# Antibody mutations against an acyl carrier protein

The target is an acyl carrier protein from Actinomycetes: MSTDTIEAVRGVVAQHAALERDPATLAPDDDLFDAGMTSHRSVNLMMALEEELDVEFPDSALTRETFTSLRSIATAVDQVRG

The starting Fv, with heavy (HC) and light (LC) chains each numbered sequentially: VH: EVQLVQSGAEVKKPGESLKISCKGSGYTFTDYFLSWVRQMPGKGLEWMGFIAPDDGDTNYAPSFQGQVTISADKSISTAYLQWSSLKASDTAMYYCARGQGEIILNRFDSWGQGTLVTVSS VL: DIQMTQSPSSLSASVGDRVTITCRASQSIRSRLAWYQQKPGKAPKLLIYAASSLQSGVPSRFSGSGSGTDFTLTISSLQPEDFATYYCQQDYSSQGTFGQGTKVEIK

Folding the sequences together gives this model.
């Protein structure tokens, strides 16, 4: 698990998730839905991640569990990249 | 079996309010986005908007923003499409449709049977 | 917003014909395209998702191809039950935009 990937995800979250909490303050395992993520915001984040990181998530990764934290998102990104 | 059962046909006059329903069964209602799709007589499909029933979050196509309200009552697995003041141009078939998966808005693998709304003087 | 343009708007064909319908997106949608079949008085039915994946229960004579902006639905040998209107839909954005439809009629 790359800390570079977690930080890339944090950057996309900062630009696109519109969370109430400053993303710089999020620990990798902090629950993003507790920080203001919504279902619609998570879809927007998914689309932004695909564009910014040039990945395409498989259907199996498109779950609420995947979008629960910076770490879970970064894990999914790393799995797509190989 | 996944089913979406819609309320029956409606005949209304311009200016009247209306709320139609879509009841989901055979799946966990709060795990999936639900969309409404309009089809005007003889015309194509138009996506109107969705609701995420777990938190009530909605999004609308620009042409429907402010024209309708999408809502849900997750305790009875039911979504709604509502007009405060109908116009003759609202005459159409209205479908509800379920997105595939928790983060998959579109790709409608299940559809309701449709609700015909007729608005005439 | 992403615009989806289908062609042709309608076509006439005979049983056994190979039928090709195209859909063009106004910007790249990668492979996030679905195809639906709708018969008169019925709700649409999902045929193809992710541009080329066949939905369960759909006959193998239906196939989809393309990526980026240009997509094709092909019916390899048209059957009587395939006379219907076909719609493409992008699922790349939060807006579920449909194409205007292609009506396939008996010649």

All structures and binding changes here are computational predictions, not experimental observations.

## HC A52G

What does removing a methyl group from CDR-H2 do?

Predicted binding is essentially unchanged, so the starting design stays. Alanine and glycine both merely graze target S39, and nearby contacts shift with little net effect.

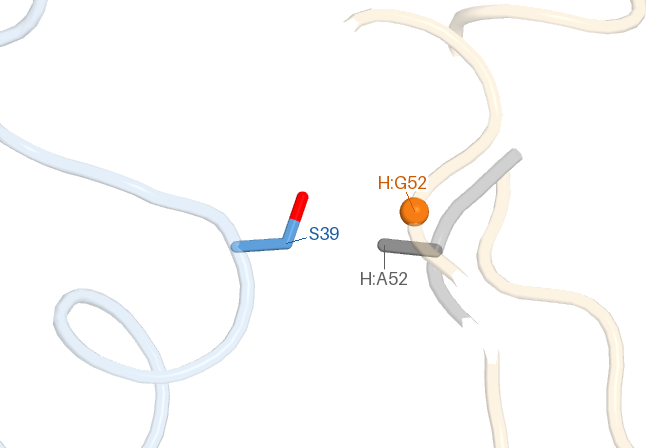
HC A52G beside target S39, with old side chains gray, new ones orange and target residues blue. Dashes in these pictures mark polar contacts in a single prediction; some don't hold up in repeat predictions, and the text doesn't count them.

## HC D54I and LC R32H

What follows from replacing charged residues in CDR-H2 and CDR-L1?

Predicted affinity rises, making this the running best. HC I54 rests against target R64, giving up a salt bridge to it and a hydrogen bond to target S39. LC H32 hydrogen-bonds to target E50, replacing arginine's salt bridge. These charge pairs seem dispensable, though neither mutation can be credited alone.

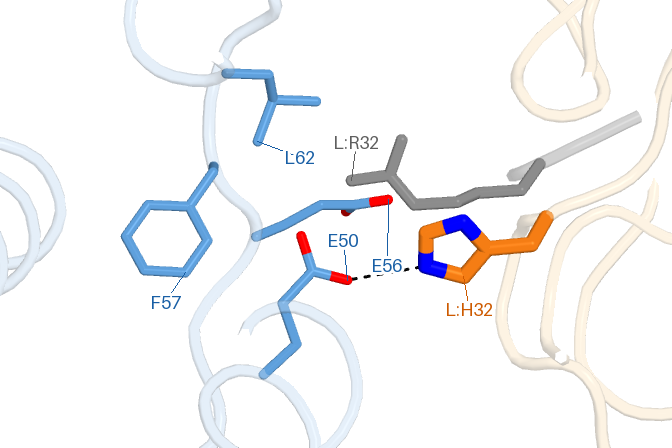
LC R32H near target E50, E56, F57 and L62.

## HC F50I and HC R107K

How do a smaller CDR-H2 hydrophobe and a different CDR-H3 cation fare?

The variant underperforms in silico and is dropped. HC I50 still meets target H40, and HC K107 still pairs with target D59. The cost may be indirect, since LC S94 loses hold of target H40.

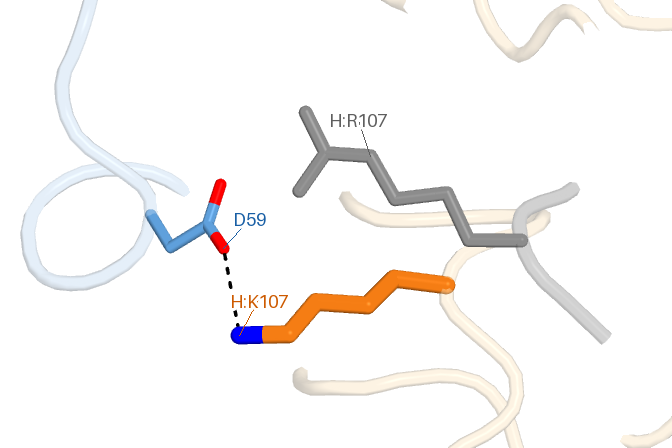
HC R107K beside target D59.

## HC D55L and LC Y49F

What if CDR-H2 and the LC framework each lose a polar group?

Predicted binding is reduced. HC L55 leans on target F33 and T38 but cannot keep aspartate's hydrogen bonds to target S39, and HC D57 loses its bond to target T38. LC position 49 hardly reaches target D59 either way. Neither mutation is kept.

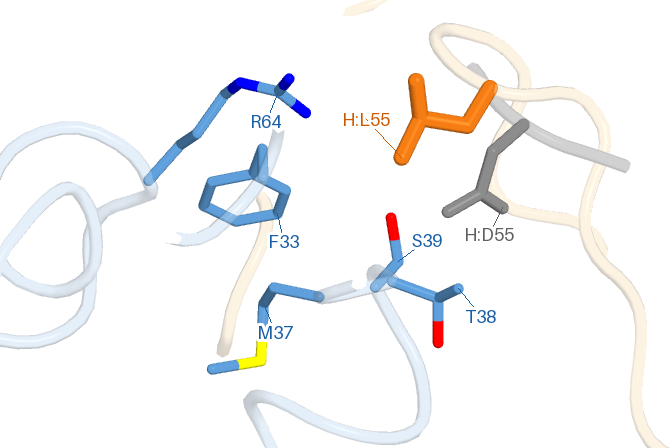
HC D55L among target F33, T38 and S39.

## HC I54E and LC H32R

What happens when charge returns to these CDR-H2 and CDR-L1 positions?

Predicted affinity falls, so both are discarded. LC R32 regains its salt bridge with target E50, but HC E54 only skims target R64. Again, the uncharged combination appears preferable.

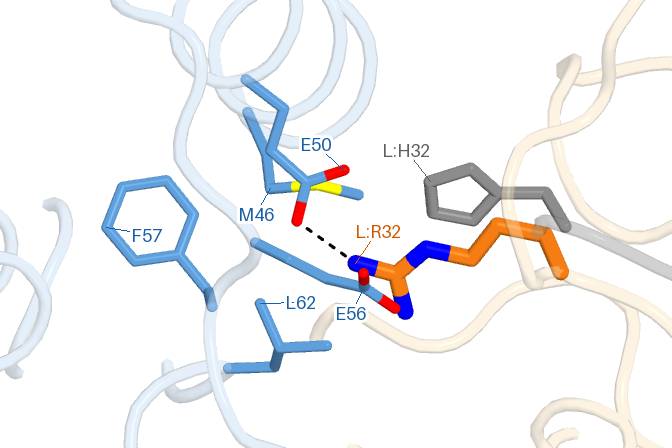
LC H32R near target M46, E50 and E56.

## HC F33L and HC T58N

How does leucine in CDR-H1 combine with asparagine in CDR-H2?

The modelled interface deteriorates, and the running best stands. HC L33 loses the ring's contact with target S39 and scarcely reaches target V43, plausibly leaving a gap. HC N58 loses a marginal contact with target H40.

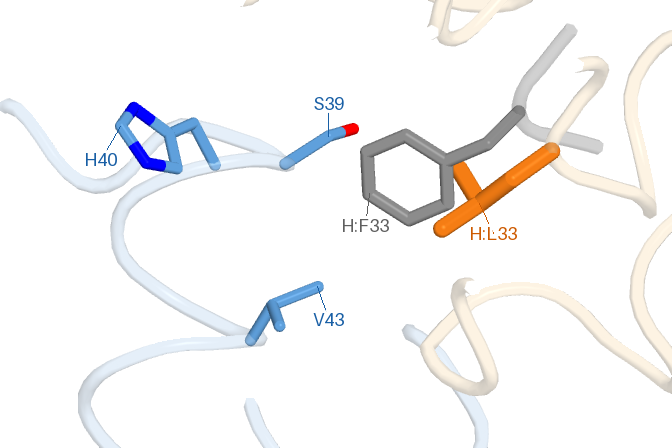
HC F33L beside target S39, H40 and V43.

## HC E102L

What does trading this CDR-H3 acid for a hydrophobe do?

It gives a poorer predicted binder, which is set aside. Leucine still touches target R64 but loses the hydrogen bond to its backbone and the contact with target T63. The site apparently rewards a hydrogen-bond acceptor.

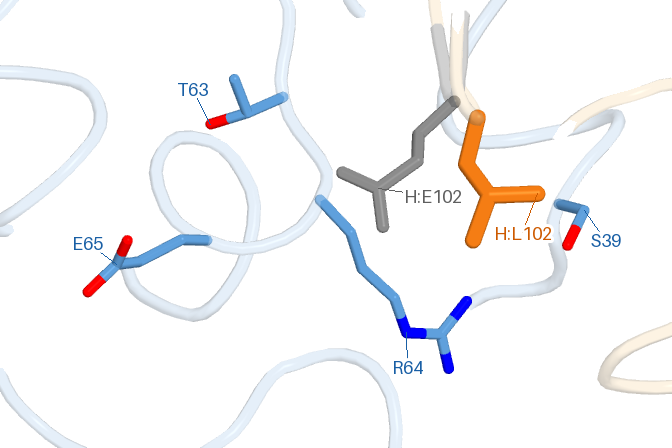
HC E102L near target T63 and R64.

## HC D57S and LC Y92H

What comes of smaller polar residues in CDR-H2 and CDR-L3?

Predicted affinity holds about level, and neither is adopted. HC S57 keeps the hydrogen bond to target H40's backbone but not to target T38. LC H92 loses the bond to target E51 and just brushes target M47. The lost bonds seem to matter little.

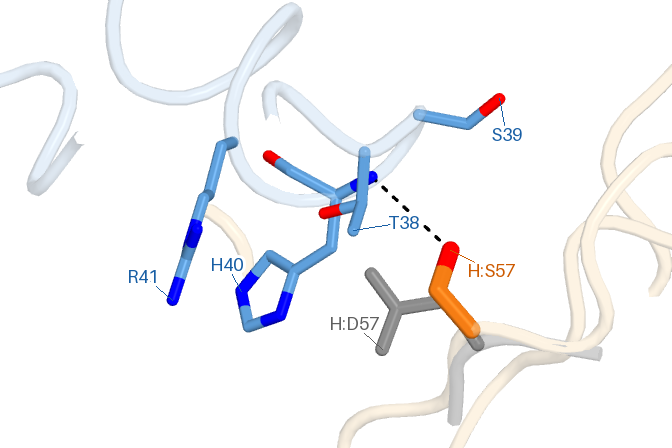
HC D57S beside target T38 and H40.

## HC N59R and HC I104Y

How do larger hydrogen-bonding residues in CDR-H2 and CDR-H3 perform?

They underperform in silico and are dropped. HC R59 gains a hydrogen bond to target H40, as does HC Y104 to target D59. Losses elsewhere may outweigh these: HC E102 packing against target R64, HC I103 against target V43, and LC R30's salt bridge to target E51.

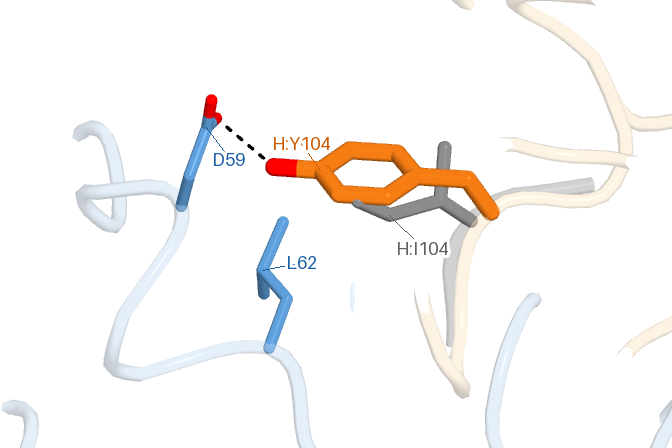
HC I104Y beside target D59 and L62.

## HC D57E and HC I103L

What about lengthening a CDR-H2 acid while shifting a CDR-H3 side chain's branch?

The modelled interface improves, giving a new running best. HC E57 hydrogen-bonds to target H40's side chain instead of its backbone and T38. HC L103 leaves target M46 but adds target S39, S42 and a backbone-to-backbone hydrogen bond with target L62. Together they may fit better, although HC I54 and D55 lose contacts.

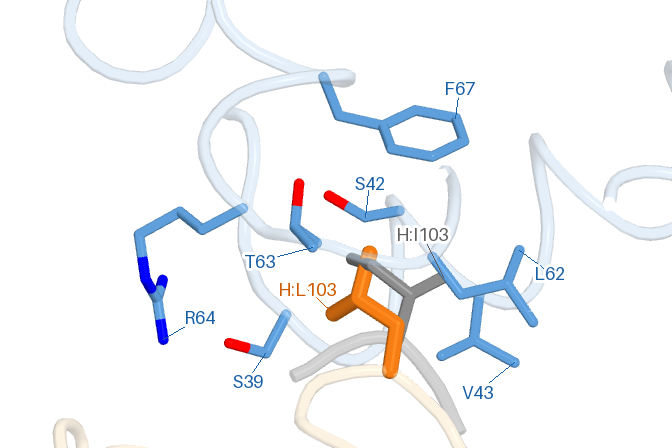
HC I103L among target S39, S42, V43, L62 and F67.

## HC F33W and LC S93V

What results from a bigger CDR-H1 ring plus valine in CDR-L3?

Predicted affinity falls sharply, and neither is kept. HC W33 loses target H40, as does some LC S94 packing, and HC L103 loses target S39, suggesting that the ring disturbs its neighbours. LC position 93 remains barely in reach of target M47.

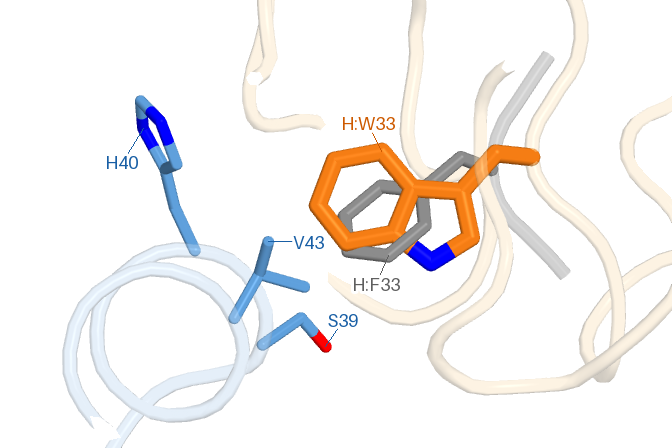
HC F33W beside target S39, H40 and V43.

## HC F33Y and HC E57D

What if that ring gains a hydroxyl while the CDR-H2 acid shortens?

This is a far poorer predicted binder, so the running best stays. HC Y33 hydrogen-bonds to target S39's backbone but leaves target H40, while HC D57 resumes its earlier bonds. HC L103 loses target S39, S42 and V43, packing that the polar contacts apparently cannot replace.

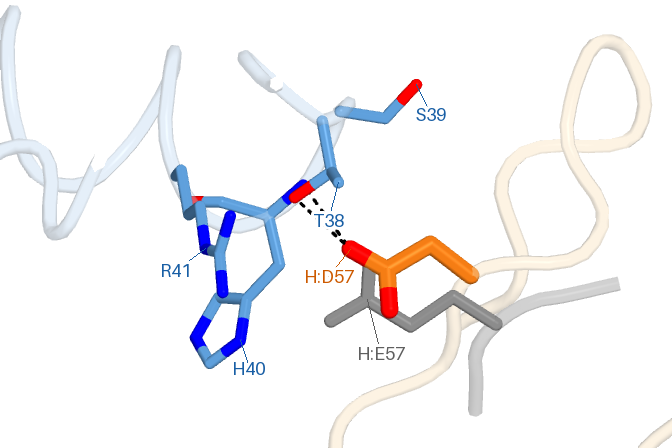
HC E57D near target T38, S39 and H40.

## HC D109A

What does removing this CDR-H3 charge do?

Predicted binding is improved, and the variant becomes the running best. Neither residue steadily touches the target. LC H32 gains contact with target M47, but direct contacts at the mutated site do not explain the result.

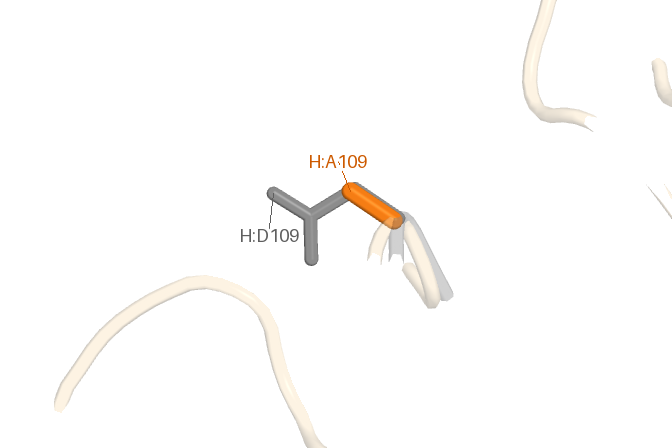
HC D109A, with no target residue close enough to draw.

## HC E102W

How does a bulky aromatic fare at this CDR-H3 position?

The modelled interface deteriorates greatly, so glutamate stays. Tryptophan spreads over target F33, S39, T63 and R64 but forfeits the bond to R64's backbone. HC F33, F50 and E57 all lose interactions with target H40, suggesting that the bulk unseats them.

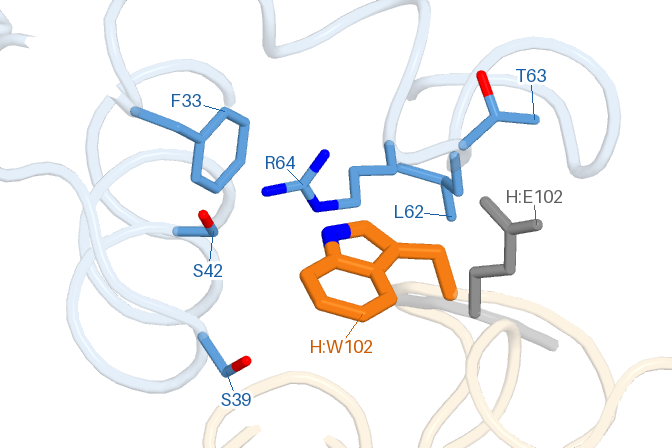
HC E102W among target F33, S39, T63 and R64.

## HC E57T and HC E102A

What happens when these CDR-H2 and CDR-H3 glutamates become small and neutral?

Predicted binding is strongly reduced, and both mutations are discarded. HC T57 touches target H40 without hydrogen-bonding, while HC A102 only grazes target R64. HC L103 also loses its backbone bond to target L62. The glutamates' reach and polarity may help seat the loops.

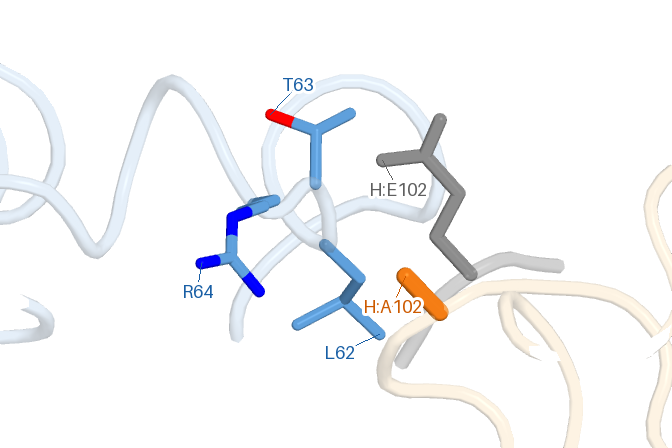
HC E102A near target L62, T63 and R64.

## HC F50S and LC S94T

What follows from removing a CDR-H2 ring and adding a CDR-L3 methyl?

Predicted binding is about the same, leaving the running best in place. HC S50 hydrogen-bonds to target H40 instead of lying against it. LC T94 exchanges bonds to target H40 and N44 for contact with target V43. Gains and losses seem to cancel.

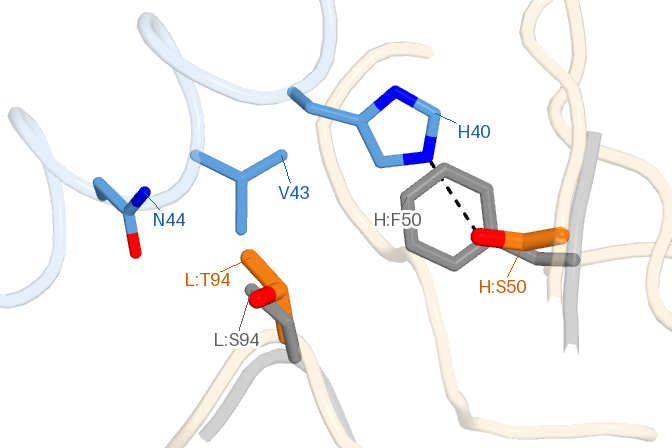
LC S94T and HC F50S around target H40, V43 and N44.

## HC I104V and LC Y49F

What does trimming a CDR-H3 hydrophobe and a framework hydroxyl do?

Predicted affinity falls, and neither is adopted. HC V104 keeps target L62 but loses target D59, which LC F49 now touches; LC S94 also loosens from target H40 and N44. Valine may be too short, but LC Y49F is never tested alone and could contribute.

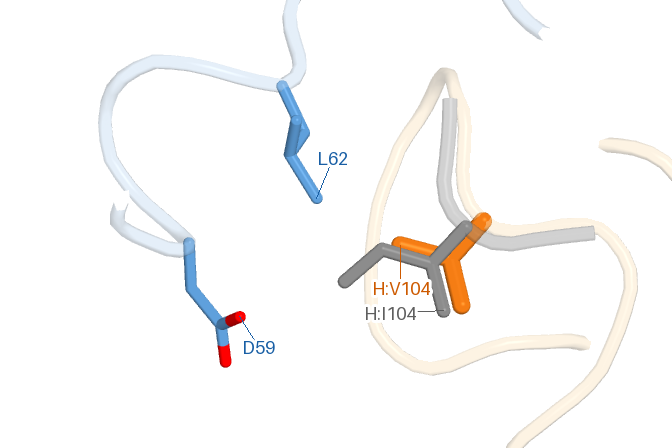
HC I104V beside target D59 and L62.

## What the predictions favor

The overall best carries HC D54I, D57E, I103L and D109A with LC R32H. It is a far better predicted binder than the start, with a confidently modelled interface: VH: EVQLVQSGAEVKKPGESLKISCKGSGYTFTDYFLSWVRQMPGKGLEWMGFIAPIDGETNYAPSFQGQVTISADKSISTAYLQWSSLKASDTAMYYCARGQGELILNRFASWGQGTLVTVSS VL: DIQMTQSPSSLSASVGDRVTITCRASQSIRSHLAWYQQKPGKAPKLLIYAASSLQSGVPSRFSGSGSGTDFTLTISSLQPEDFATYYCQQDYSSQGTFGQGTKVEIK

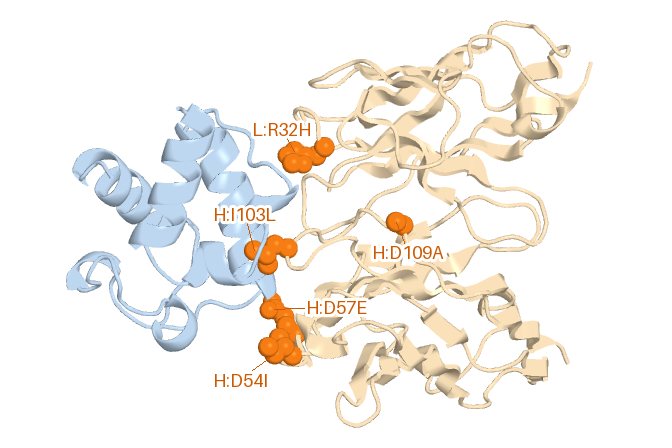
The final complex, with the target pale blue, the binder pale orange and mutated side chains as orange spheres.

The predictions favor a hydrophobic core: HC L103 among target V43, L62 and F67, flanked by HC I104 and L105, with HC F33 across target S39, H40 and V43. Around it they favor long hydrogen-bond acceptors, HC E57 for target H40 and HC E102 for target R64's backbone. HC F50 and LC S94 also meet target H40, while HC R107 and LC R30 pair with target acids.

Uncharged residues are preferred at HC 54, HC 109 and LC 32. The predictions discourage resizing HC F33 or I104 and making HC E102 nonpolar, even when new contacts appear. Of these preferences, only those at HC 102 and 109 rest on single mutations.